# Designing a minibinder against a bacterial HD domain-containing protein

An arginine on one of the target's helices stood at the centre of this binding site, between a patch of nonpolar side chains and a loop bearing a glutamate. The target was a bacterial HD domain-containing protein, and the design was a helical minibinder of 93 residues.

Target sequence: MSSDYILTYTRVKFYPLEPLREDIKIEDIAHSLSLMTRANGHSSHFYSVAQHSLQCCYEAKSRAYSERVQLGCLLHDASESYISDLTRPVKRNLPQYSMIEERLQRVIYERFGLGDLTEDEQKQIENVDDTLLHYEFEAMMDYLIFETPPEKSMKKHDFAQRDFASVEQEFLTVFMQLTGSHK

Starting binder sequence: MYEELREKNRKLMRMFLGIETASKEEKREFAKLQKEISELALKMIDEGATDEEKDYIWFQVVFNLENVEYEYRKEVLSKEEIQNFIEKLEKVR

That arginine, target R103, lay near M99 and V107, while the loop ran from L17 through E18 and P19 to L20. The binder covered both features with helices 1 and 3. All structures and changes in binding were computed, and none was checked by measurement. Each round was built on and compared with the reference, meaning the best design up to that point.

## Helices 1 and 3 along the target loop

In round 1, Q60→H, compared with the starting design, was predicted to enhance affinity greatly. The glutamine on binder helix 3 had rested against target E18 and hydrogen-bonded to R103 and the P19 backbone. Histidine gave up the bond to R103 but kept the rest and also lay against P19, while binder F59 gained a backbone hydrogen bond with R103. A compact polar ring may have fitted the loop more closely. This variant became the reference.

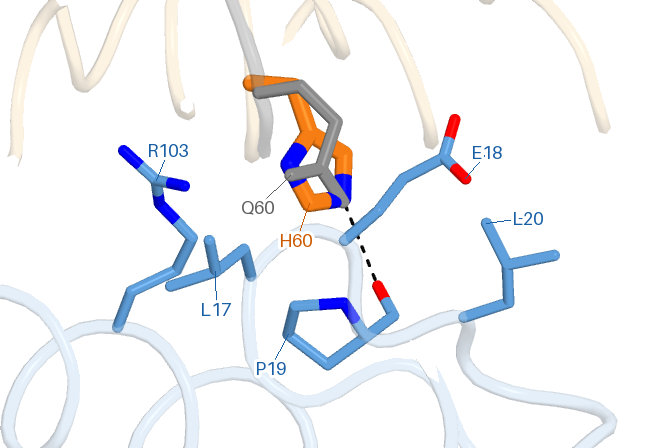
Q60→H, with the old side chain in gray, the new one in orange, and target L17, E18, P19, L20 and R103 in blue. Each close-up shows one of several predicted models, with close polar atoms joined by dashes; the text counts only contacts that most of the models share.

The likely effect of D55→Y in round 2 was much weaker predicted binding. On helix 3, aspartate had formed a salt bridge with target R21, whereas tyrosine only leaned against it. Binder R93 also lost its salt bridge with target E110. These charge pairs seemingly mattered more than relief from the like charges nearby.

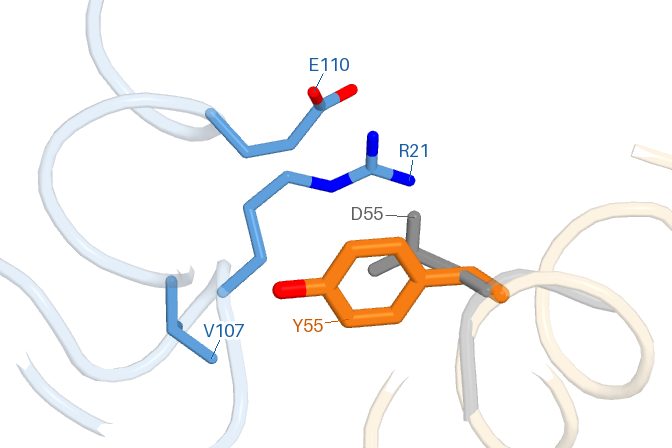
D55→Y beside target R21, V107 and E110.

For R6→Y, F59→H, H60→W and F63→Q in round 3, the model expected binding to fall sharply. The variant could not be placed reliably, so its contacts were unknown. In the reference, binder R6 had paired with target E18, H60 had sat against the loop, and both phenylalanines had covered the R103 helix. Any of these changes could have contributed.

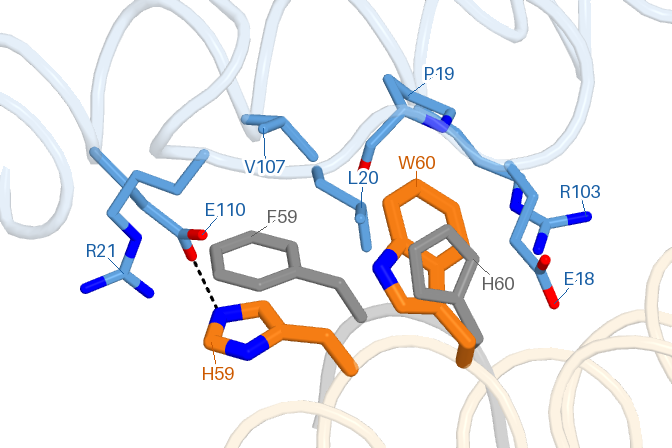
H60→W and F59→H among target E18, P19, L20, R21, R103, V107 and E110.

In round 4's variant, carrying R10→N, M13→W, E20→L and H60→M, predicted recognition of the target was far poorer. No dependable arrangement of the complex emerged. The substitutions removed the arginine that paired with target E18, the methionine lying on target L17 and R103, and the histidine at the loop, while binder E20 had only grazed the target. Their effects could not be separated.

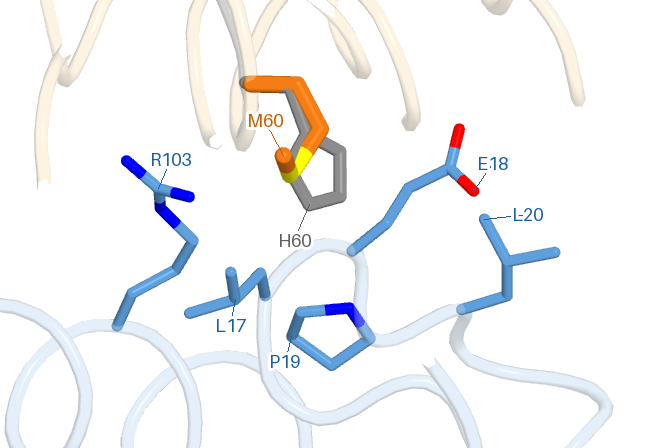
H60→M, with the variant laid onto the earlier design's pose, near target L17, E18, P19, L20 and R103.

## Target R103 and the surrounding binder helices

In round 5, N64→D, compared with the reference, was predicted to reduce affinity. This helix 3 position exchanged a hydrogen bond to target R103 for a salt bridge. That looked favorable, so the contacts did not explain the result, although a charge entering an interface generally pays a price for shedding water.

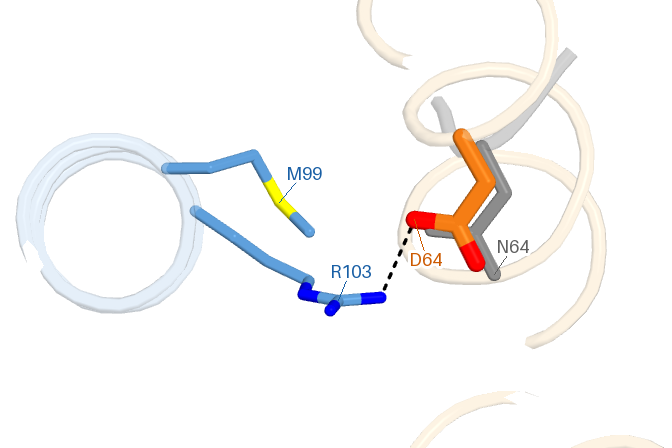
N64→D beside target M99 and R103.

The likely effect of D46→E in round 6 was weaker modelled binding. Neither acid made a lasting contact with the target from this position on helix 2, and the interface offered no explanation.

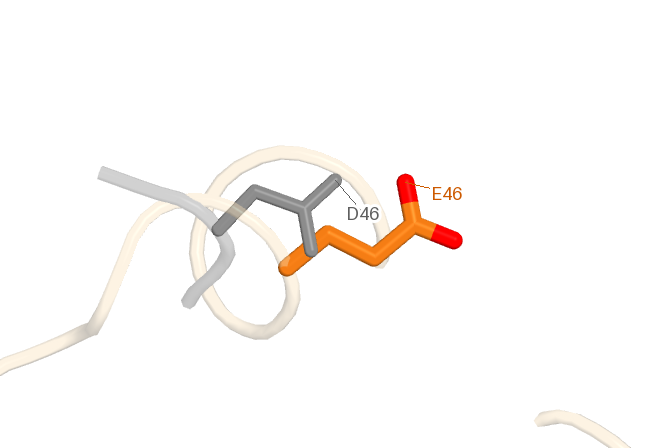
D46→E, with no target residue close enough to be drawn.

For E20→H, D55→W, H60→E and F63→Y in round 7, binding was expected to fall steeply. Binder H20 merely brushed target Q96. W55 lay against target L20, R21 and V107 without the former salt bridge, E60 left the loop to pair with R103, and Y63 hydrogen-bonded to E102. Meanwhile, binder F59 lost its backbone bond with R103 and its contact with V107. The new interactions apparently did not repay the lost ones, though no single substitution could be blamed.

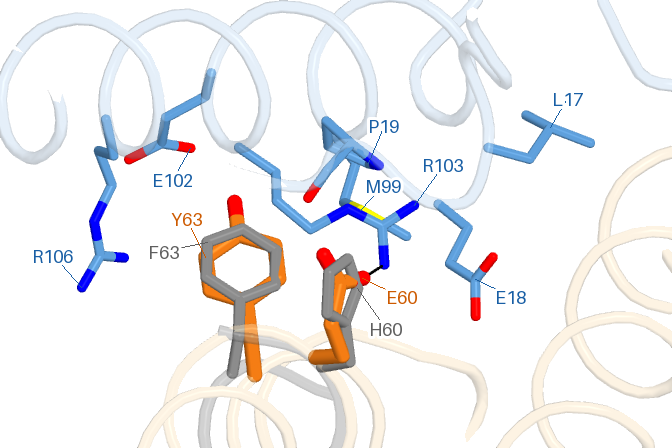
F63→Y and H60→E with target E18, P19, M99, E102, R103 and R106.

In round 8's N9→F variant, computed recognition of the target was poorer. The asparagine on helix 1 had no stable partner, and phenylalanine reached target R103. However, binder F59 and N64 lost their hydrogen bonds with that arginine, and binder V68 parted from target M99. In this setting, the ring may have disturbed the way helix 3 held R103.

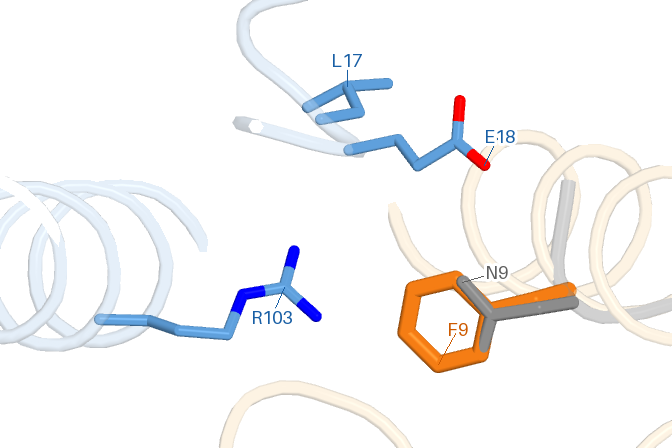
N9→F near target L17, E18 and R103.

## Around target L17 and E18

In round 9, the combination of N9→W, R10→N, L17→T and E20→L was predicted to reduce affinity greatly, and it gave no trustworthy placement. Binder R10 had formed a salt bridge with target E18, and the binder's L17 had touched the target's own L17. Shorter, uncharged polar residues might have served both partners poorly, but the cause remained unresolved.

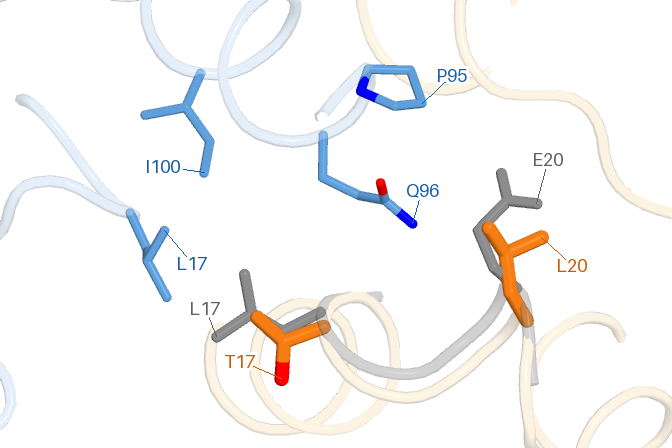
Binder L17→T and E20→L, laid onto the earlier design's pose, near target L17, P95, Q96 and I100.

The likely effect of Y56→W in round 10 was much weaker computed binding. Tyrosine on helix 3 had spanned target E18 and L20, hydrogen-bonding to the glutamate. Tryptophan retained the E18 interactions but no longer met L20, and binder R10 stopped resting against E18. The larger ring probably matched the shape of the loop less well.

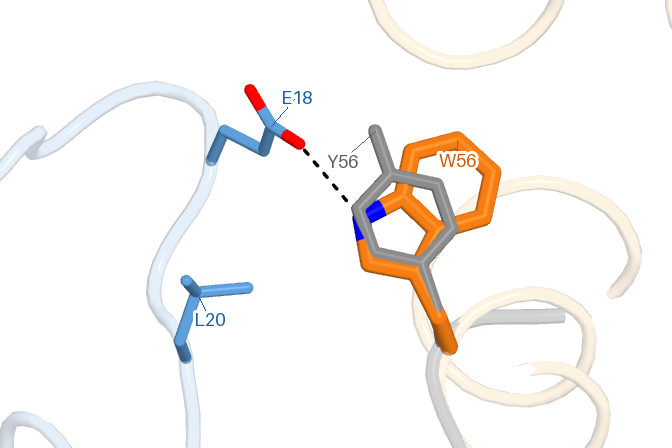
Y56→W beside target E18 and L20.

For N9→R in round 11, the model expected binding to drop sharply. The variant's position on the target was too uncertain to assign contacts. Repulsion from target R103 was plausible, since phenylalanine had reached that arginine from the same spot.

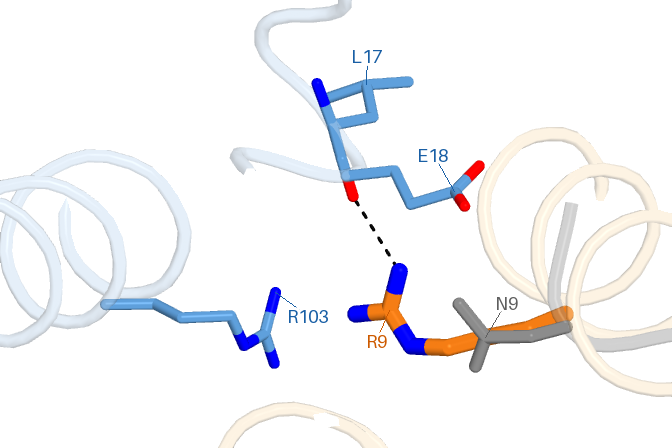
N9→R near target L17, E18 and R103.

## The periphery and the charged contacts

In round 12's R73→Y variant, predicted recognition of the target was better. Neither residue on helix 4 engaged the target steadily. Binder E20 settled against target Q96, but the contacts did not show how that followed from the substitution. Y73 was carried forward with H60 in the new reference.

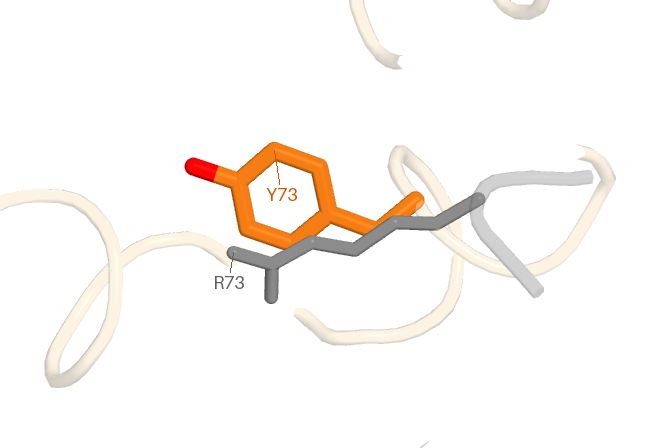
R73→Y, with no target residue near enough to appear.

In round 13, N9→F, L12→A, E52→K and N64→D together were predicted to enhance affinity over the reference. On helix 3, K52 replaced a repulsion from target E22 with a salt bridge, and D64 paired with target R103. On helix 1, F9 lay against target E18 and R103, while position 12 still had no steady partner. Binder M13 shifted from target R103 to I100, and binder L17 lost touch with target L17.

N9→F and N64→D had each fared worse alone on an earlier reference. The charge reversal at position 52 may have outweighed their costs, or the substitutions may have helped one another, but no variant isolated the source of the gain. All four entered the reference.

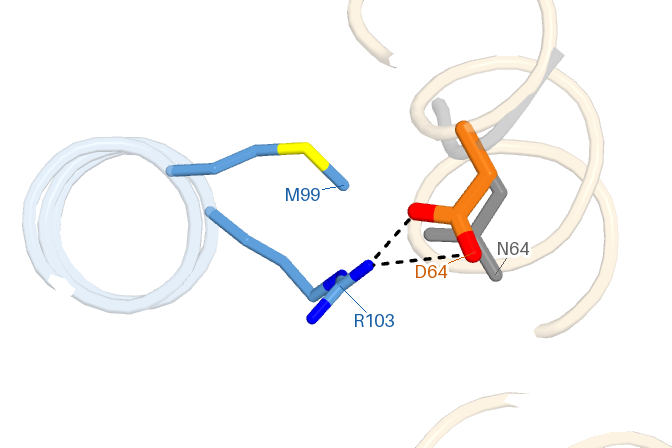
N64→D in the combined variant, beside target M99 and R103.

The likely effect of D64→K in round 14 was far weaker predicted binding. The salt bridge to target R103 vanished, lysine found no steady partner, and binder F59 lost its backbone bond with R103. Helix 1 gained contacts with target D4, Y15 and E18, but these apparently could not offset replacing the arginine's acidic partner with a positive charge.

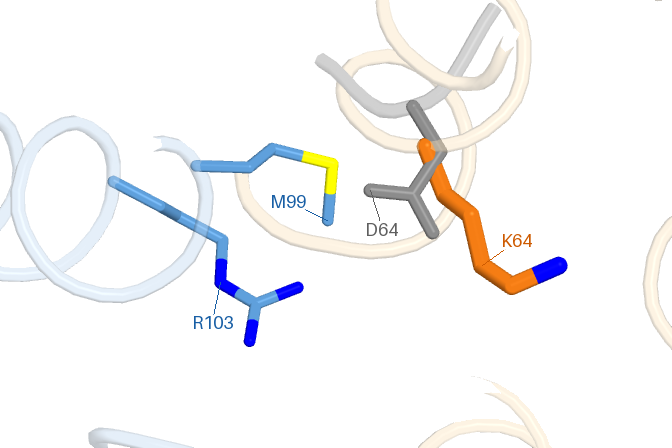
D64→K near target M99 and R103.

For F9→R, D55→E, F63→Y and N67→D in round 15, the model expected binding to fall a long way. Binder R9 hydrogen-bonded to the backbone of target L17 but brought its charge close to R103. E55 kept the salt bridge with target R21, and D67 paired with target R103 and R106. Y63 lacked phenylalanine's contacts with target M99 and E102, and binder F59 came away from R106. Poorer aromatic packing and repulsion may together have outweighed the added polar bonds.

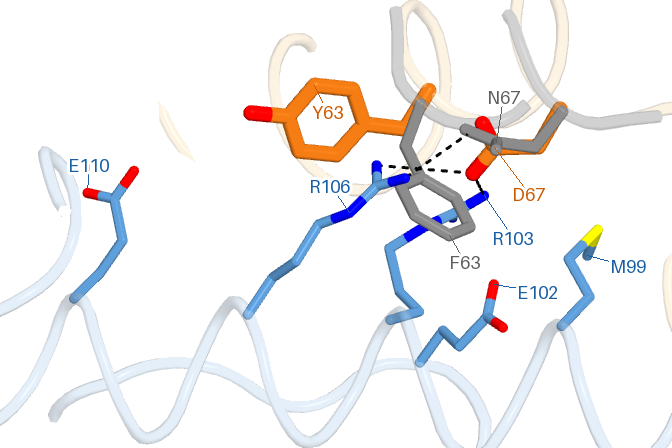
F63→Y and N67→D with target M99, E102, R103, R106 and E110.

## Helix 1 facing target E18 and R103

In round 16's R10→L variant, modelled recognition of the target was poorer. Leucine still touched target E18 but could not form arginine's salt bridge, and binder F9 lost contact with target R103. A new charge pair between binder R14 and target D4 seemed insufficient to compensate.

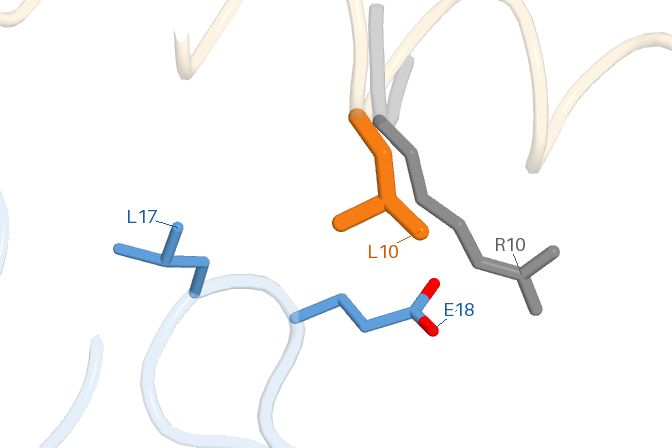
R10→L beside target L17 and E18.

In round 17, F9→R, compared with the reference, was predicted to reduce affinity. The ring's contacts with target E18 and R103 gave way to a positive charge beside R103, although binder F16 gained a backbone hydrogen bond with target Q96. As in round 11, repulsion between arginines was a reasonable explanation.

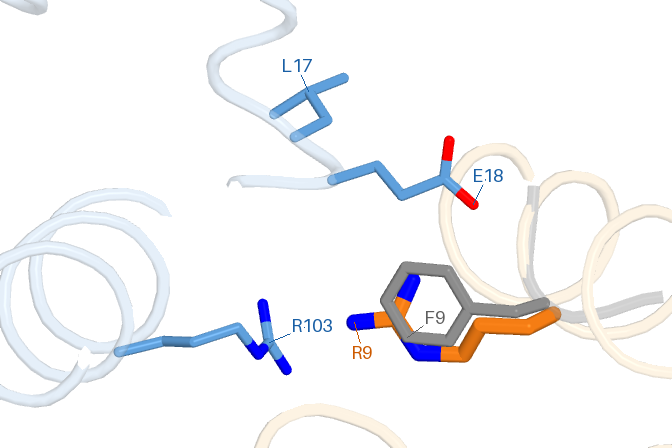
F9→R near target L17, E18 and R103.

## What the target wanted from a binder

The best design came from round 13 and carried N9→F, L12→A, E52→K, Q60→H, N64→D and R73→Y. It was predicted to bind far better than the starting design, and its interface was modelled with confidence.

Final binder sequence: MYEELREKFRKAMRMFLGIETASKEEKREFAKLQKEISELALKMIDEGATDKEKDYIWFHVVFDLENVEYEYYKEVLSKEEIQNFIEKLEKVR

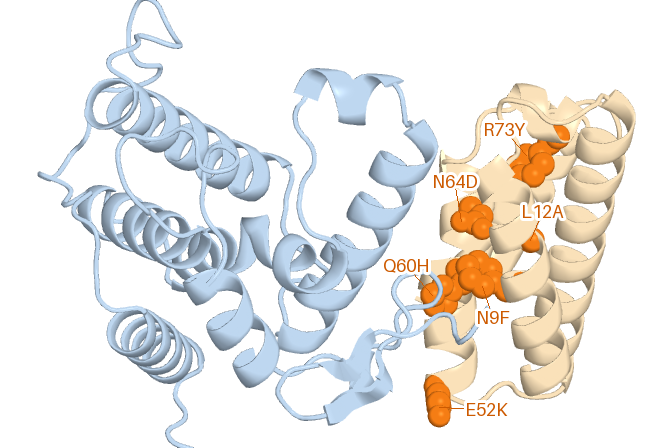
The whole final complex, with the target in pale blue, the binder in pale orange, and side chains that differ from the start as orange spheres.

At the target's E18 loop, the predictions favored histidine at binder position 60, tyrosine at 56 and arginine at 10, each supported by a single substitution. Binder R6 also paired with E18, while F59, F63, M13 and F16 supplied nonpolar cover for the R103 helix, although none of these was tested alone.

Among charges, the predictions favored aspartate at binder position 55, facing target R21. Lysine at 52 opposite target E22, and phenylalanine at 9 and aspartate at 64 around R103, were favored as a set that included A12. Tyrosine at 73 helped without steadily touching the target.

The predictions argued against positive side chains at binder positions 9 and 64, a bulkier ring at 56, and giving up the salt bridges at 10 and 55. They favored keeping the existing fit around target E18 and R103 over adding contacts at its expense.